Side-chain substitutions in a minibinder against superoxide dismutase

An aspartate on a helix of eukaryotic superoxide dismutase sets a negative charge beside the leucines and valines of the site considered here. A 69-residue minibinder covers this mostly helical surface with its first two helices, while its third reaches a target loop.

Target sequence: MQIHHQKHHQAYVTNYNNALEQLDQAVSKGDASAVVKLQSAIKFNGGGHVNHSIFWKNLAPVKEGGGEPPKGALGGAIDTHFGSLEGLVKKMSAEGAALQGSGWVWLGLDKELKKLVVDTTANQDPLVTKGGSLVPLVGIDVWEHAYYLQYKNVRPEYLKNVWKVINWKYASEVYEKECK

Starting binder sequence: QSFPLRVVKKLIKMFKRLKKELKNADDDDDDRIKYEISTTKLLIYIVMPVFEENEDKEYKKYEKYLRNN

The two are predicted to dock like this:
Amino acid sequence: MQIHHQKHHQAYVTNYNNALEQLDQAVSKGDASAVVKLQSAIKFNGGGHVNHSIFWKNLAPVKEGGGEPPKGALGGAIDTHFGSLEGLVKKMSAEGAALQGSGWVWLGLDKELKKLVVDTTANQDPLVTKGGSLVPLVGIDVWEHAYYLQYKNVRPEYLKNVWKVINWKYASEVYEKECK
Amino acid sequence: QSFPLRVVKKLIKMFKRLKKELKNADDDDDDRIKYEISTTKLLIYIVMPVFEENEDKEYKKYEKYLRNN
Repeated sequence: MQIHHQKHHQAYVTNYNNALEQLDQAVSKGDASAVVKLQSAIKFNGGGHVNHSIFWKNLAPVKEGGGEPPKGALGGAIDTHFGSLEGLVKKMSAEGAALQGSGWVWLGLDKELKKLVVDTTANQDPLVTKGGSLVPLVGIDVWEHAYYLQYKNVRPEYLKNVWKVINWKYASEVYEKECK
Repeated sequence: QSFPLRVVKKLIKMFKRLKKELKNADDDDDDRIKYEISTTKLLIYIVMPVFEENEDKEYKKYEKYLRNN
């Protein structure tokens, strides 16, 4: 699983850096039309880079606290908005399993409303494409390559098990930084 | 300054210019300029997460600016 994600993440970084160089050239010329033409490359490769960076931070071995529930302010907000951590996990798993095609399921913070949200993004779109106030806390990659080697393309089985290694400490740190 | 931050500064400048152009636009140009504005804003949001750790002040400045504009 890790090596597969590292290969895809490296490709996104390489292509994103190339697209960002092109974006710099377009914006330096004041060429708004050229900037617009770069949107899909930046969205796909920038999203791929950002989403995978968050995903790596969202995972920890059990020995290093993976799966330990969030206890502070994030834990309280989860209880308030979703009833329990189990309720949140159930909702995210259901939305991830139901997502048609490749994408991501997210727990996010709406910084303007100061509310937790569950949402999905298609393809490699980062969560910010669903709203500029949205900050990702936890992202679960539901592209087939994320679960194929271990779960034989059984997305619901992957979603049952991925929660055992979620780094809720990282998610809590982002929440506390961004909610204030 | 990191490269992503330098790009964001240029995109902010373009965003401001485009908003000014929209105020003066004919009806024929209105939809194009609106699309350019929204795309520029989205690109700023996509690039901002790769700012370096020591650029948190700039991140917060631009994030606040975009929320208000």

All structures and outcomes below are computed from predicted interfaces rather than measured. Each variant is made from, and compared with, the working design, meaning the best design so far. Substitutions always refer to the binder.

(1) D56E lengthens an acidic side chain in helix 3 that only grazes target K177. The variant performs on a par with the working design in silico and is not kept. E56 forms a salt bridge with target K177, while binder I46 loses its contact with target P126. A peripheral charge pair may add little because water competes for both partners.

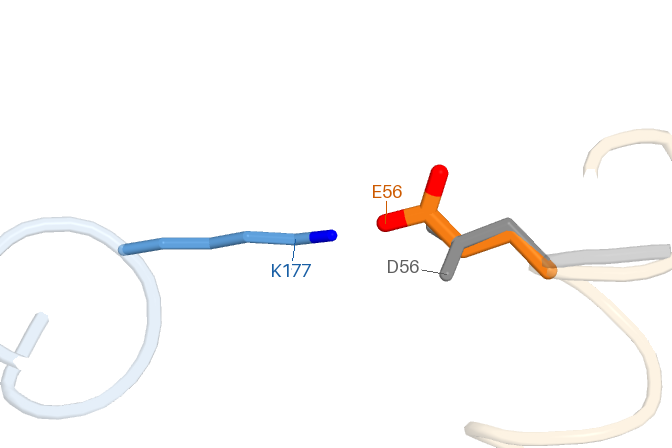
D56E beside target K177, with the old side chain in gray, the new one in orange and the target in blue. Throughout, dashed lines are the polar contacts of just the one model drawn; the text goes by what most predictions agree on, which may be fewer bonds.

(2) M14L places a branched side chain in helix 1, where methionine lies against target V27, G30, A32 and V35. The computed standing is essentially unchanged, and methionine stays. L14 keeps all of those partners except G30, which binder R17 now rests against. This nonpolar patch appears to accept either aliphatic shape.

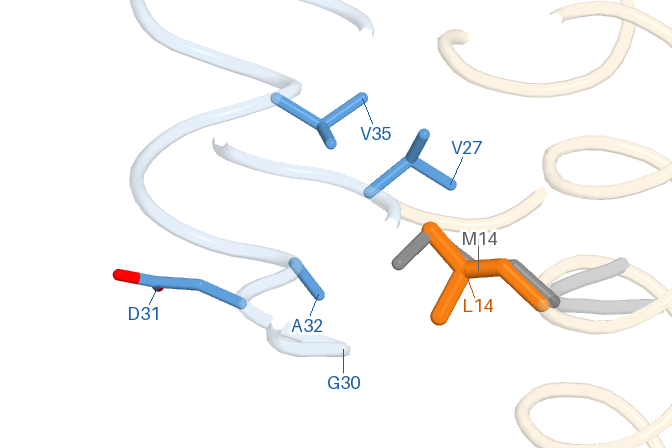
M14L with target V27, G30, D31, A32 and V35.

(3) N24D adds a negative charge at a helix 1 position that has no lasting contact with the target. The variant ties with the working design and is set aside. The new aspartate also stays clear of the target, which probably explains the indifference.

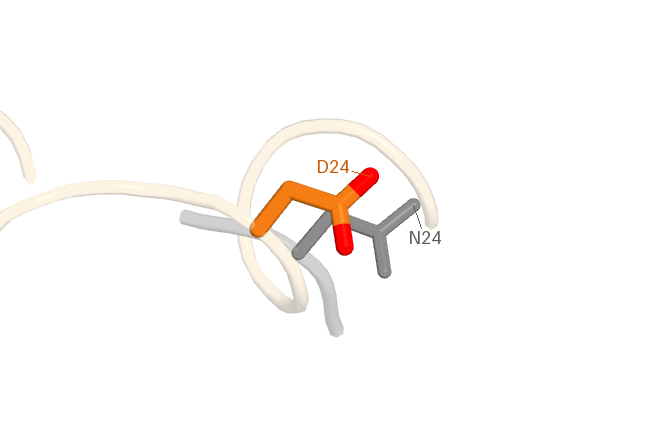
N24D, with no target residue near enough to be drawn.

(4) L11Y puts a phenol ring in place of a helix 1 leucine that nestles against target L23 and V27. It underperforms in silico by a wide margin, and leucine is retained. The binder adopts a different pose, with Y11 against target P61. The likely reading is that the original arrangement cannot accommodate the larger ring.

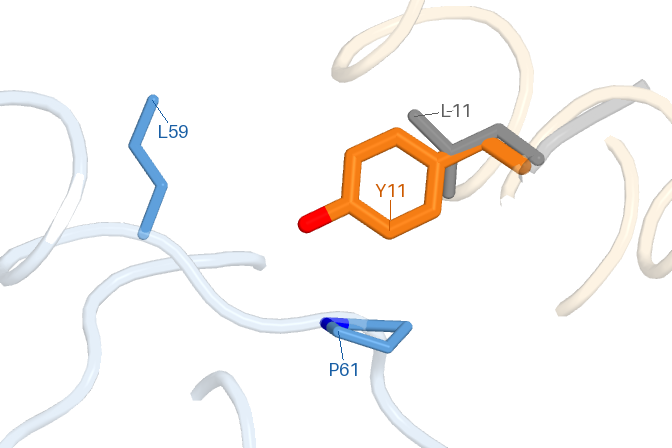
L11Y with target L59 and P61, the old binder superimposed on the new pose.

(5) R17K keeps the positive charge of a helix 1 arginine that donates a hydrogen bond to the backbone of target G30. The prediction shows no appreciable difference, so the working design stands. K17 makes no persistent target contact, suggesting that the hydrogen bond contributes little.

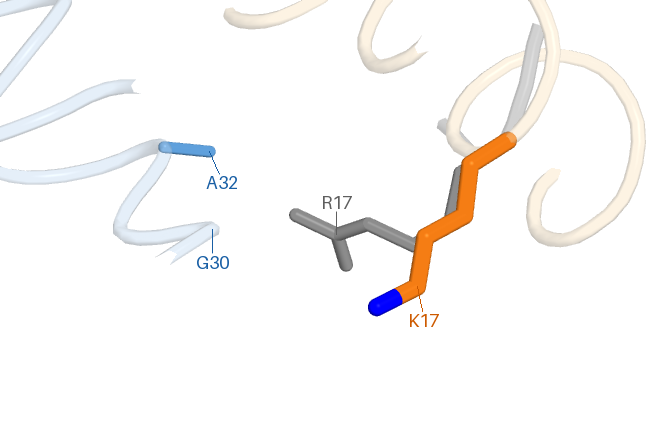
R17K near target G30 and A32.

(6) K10R alters a helix 1 lysine that forms a salt bridge with target D24, lies along V27 and hydrogen-bonds to S28. The variant underperforms in silico and is dropped. R10 makes the same interactions. Binder I46 loses target P126, but that also happens in neutral variants, so the contacts do not explain the decline.

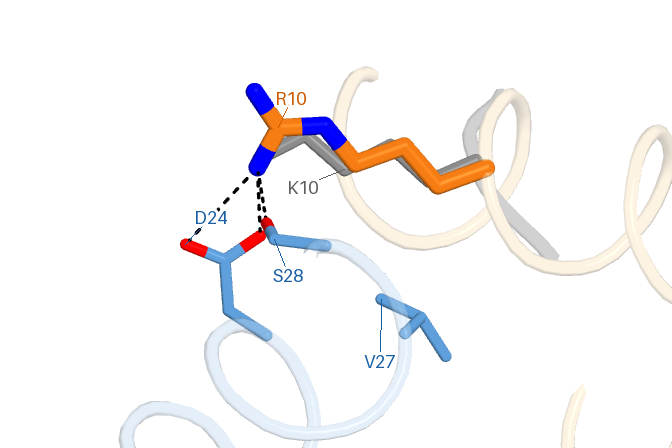
K10R with target D24, V27 and S28.

(7) L11E introduces a carboxylate where leucine meets target L23 and V27. In silico it underperforms severely, and the working design is unchanged. The binder can no longer be placed reliably on the target. Burying a charge against nonpolar side chains would cost hydration with little in return, a plausible cause.

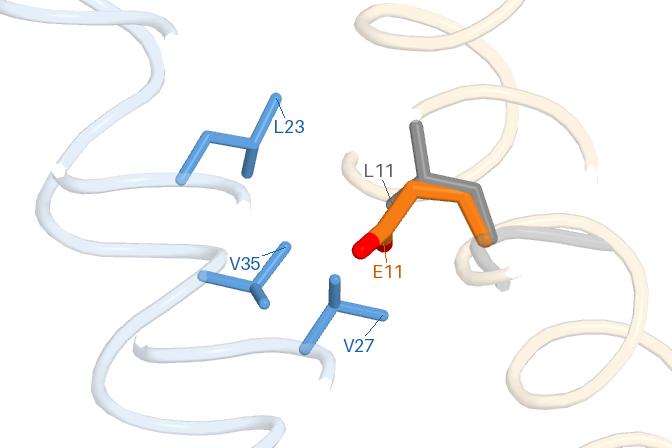
L11E superimposed on the earlier design's pose, with target L23, V27 and V35.

(8) L43R gives helix 2 a long, basic side chain in place of a leucine that touches target I42. This variant greatly underperforms the working design in silico and is discarded. No dependable pose emerges, so new contacts cannot be assigned. Arginine is presumably too polar or too long for this largely hydrophobic part of the site.

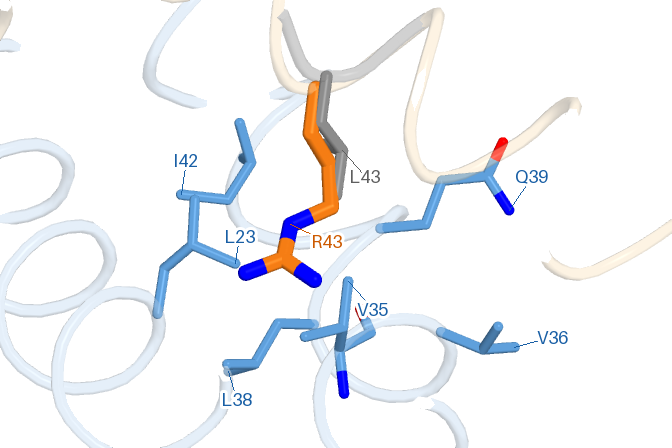
L43R superimposed on the earlier design's pose, with target L23, V35, V36, L38, Q39 and I42.

(9) R17V exchanges the arginine that reaches the backbone of target G30 for a short, nonpolar residue. The result is level with the working design, which keeps arginine. V17 has no stable partner on the target. Together with R17K, this suggests that neither the charge nor the hydrogen bond is needed here.

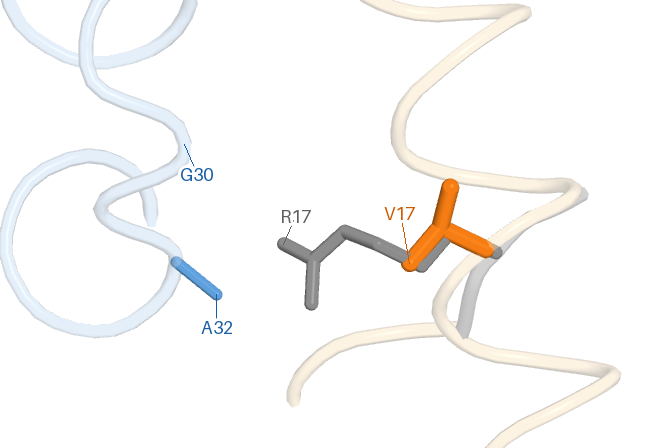
R17V near target G30 and A32.

(10) I46E places an acid in helix 2, where isoleucine contacts target I42, K43 and P126. It underperforms in silico, and isoleucine remains. E46 hydrogen-bonds to target Q39 and lies against Q39 and K43, without a salt bridge to the lysine. Elsewhere, binder P4 gains target L20 and binder L43 gains target L23 and V35, while binder L42 loses target T129. These gains apparently fail to repay the lost nonpolar packing.

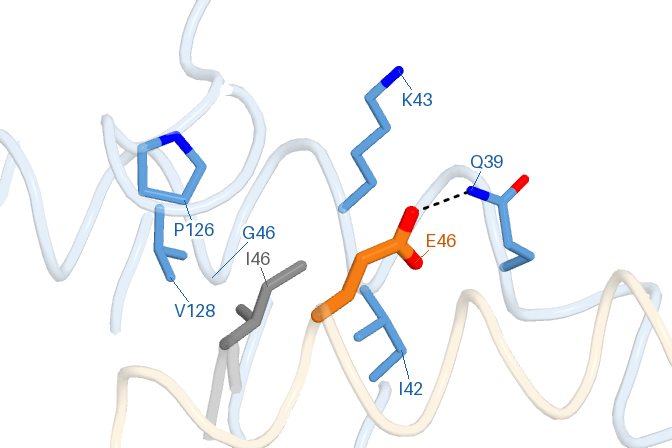
I46E among target Q39, I42, K43, G46, P126 and V128.

(11) L11F sets a purely hydrophobic ring where leucine contacts target L23 and V27. The variant underperforms heavily in silico and is not carried forward. Its placement on the target is uncertain. Since phenylalanine, tyrosine and glutamate all fare badly, the position seems to require leucine's size and shape as well as its nonpolar character.

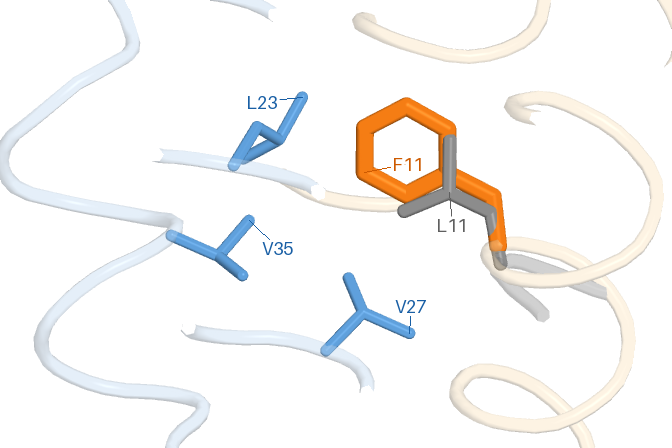
L11F superimposed on the earlier design's pose, with target L23, V27 and V35.

(12) E36N shortens and neutralizes a helix 2 glutamate that rests on target A32 and V36. In silico the variant underperforms, so glutamate stays. N36 touches only V36, and binder L18 also loses target A32, although binder L43 gains target V35. Glutamate may matter here for its reach, with its methylene groups helping to cover A32.

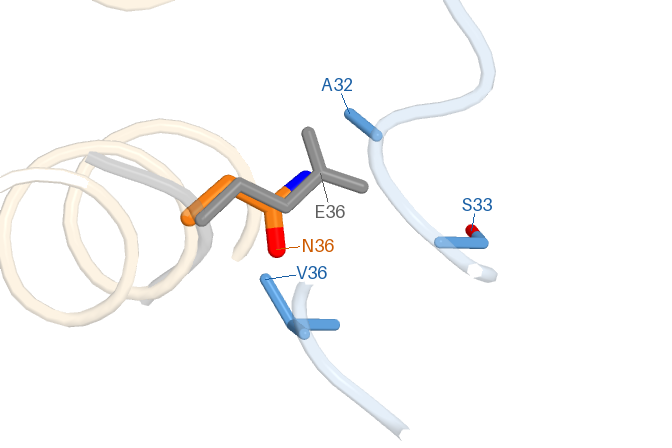
E36N with target A32, S33 and V36.

(13) V50F enlarges a helix 2 valine that contacts target Y16. The variant outperforms the working design in silico and takes its place. F50 keeps Y16 and extends to target H49 and target V50, while binder M14 picks up target D31. The ring probably fills space that valine leaves open, burying more nonpolar surface.

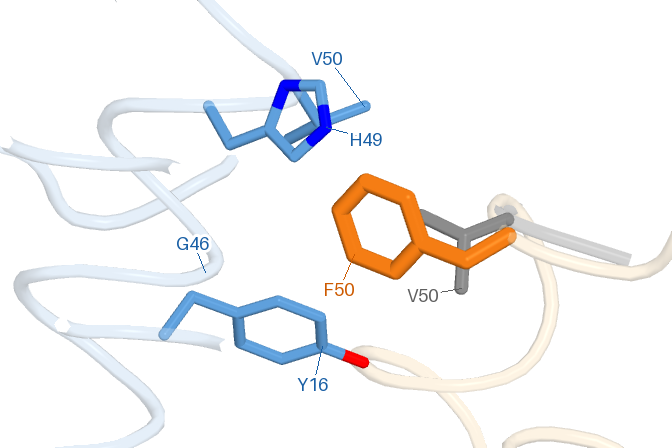
Binder V50F with target Y16, G46, H49 and V50.

(14) P49L, made with F50 in place, replaces a helix 2 proline that only brushes target V50. It outperforms in silico and becomes the working design. L49 sits against both V50 and P126 of the target. The added hydrophobic contact is a likely reason, and restoring a backbone amide hydrogen may also steady the helix, though this variant cannot separate the two effects.

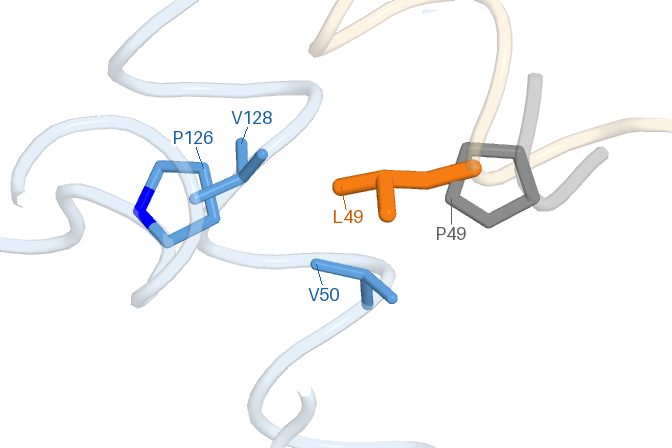
P49L with target V50, P126 and V128.

(15) R67A truncates a helix 3 arginine that leans on target E112. The computed performance is about the same, and arginine is kept. A67 has no consistent target contact, while binder E63 regains a salt bridge with target K111 seen in the starting design. Either the two changes offset each other or this edge contributes little.

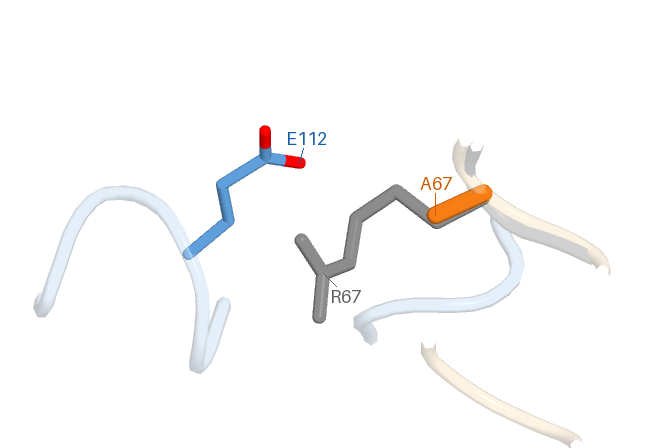
R67A beside target E112.

(16) K10Y substitutes an uncharged aromatic residue for the lysine that engages target D24, V27 and S28. The variant underperforms sharply in silico, and lysine is retained. The prediction yields no trustworthy pose. Loss of the salt bridge and added bulk may both contribute, although the smaller decline with arginine indicates that charge alone is insufficient.

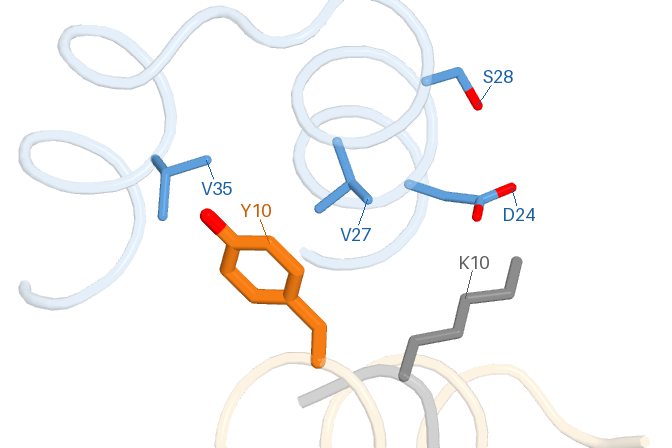
K10Y superimposed with target D24, V27, S28 and V35.

The best design overall is P49L+V50F, which far outperforms the starting design in silico and has a confidently predicted interface.

Final binder sequence: QSFPLRVVKKLIKMFKRLKKELKNADDDDDDRIKYEISTTKLLIYIVMLFFEENEDKEYKKYEKYLRNN

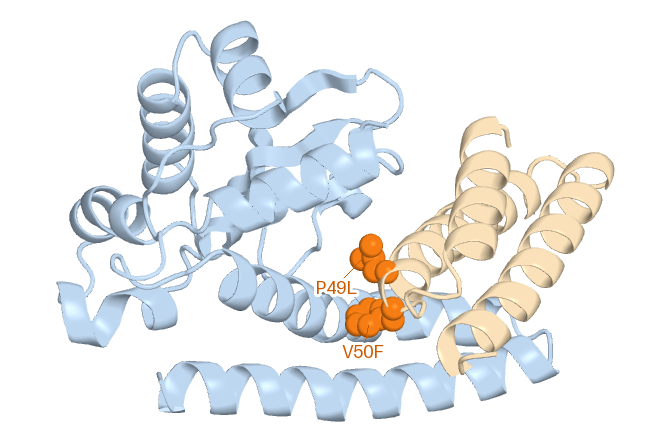
The final complex, with the target in pale blue, the binder in pale orange and the substituted side chains L49 and F50 as orange spheres.

The predictions favor a closely fitted hydrophobic face across two helices, bordered by a few polar interactions. On binder helix 1, F3, V7, L11, M14 and L18 cover the target from L20 to V35. Position 11 favors leucine, position 14 accepts methionine or leucine, and position 10 favors lysine opposite target D24 and S28. On helix 2, the preference is for aliphatic L43 and I46 around target I42, and for glutamate over asparagine at position 36, beside target A32 and V36. Larger nonpolar side chains help at positions 49 and 50, with leucine against target V50 and P126 and phenylalanine against target Y16, G46, H49 and V50.

Binder positions 17, 24, 56 and 67 are indifferent to the substitutions tried, even when a hydrogen bond or salt bridge comes or goes. The changes to avoid, according to the predictions, are charged residues at positions 11, 43 and 46, aromatic rings at 10 and 11, and even the conservative exchange of K10 for arginine.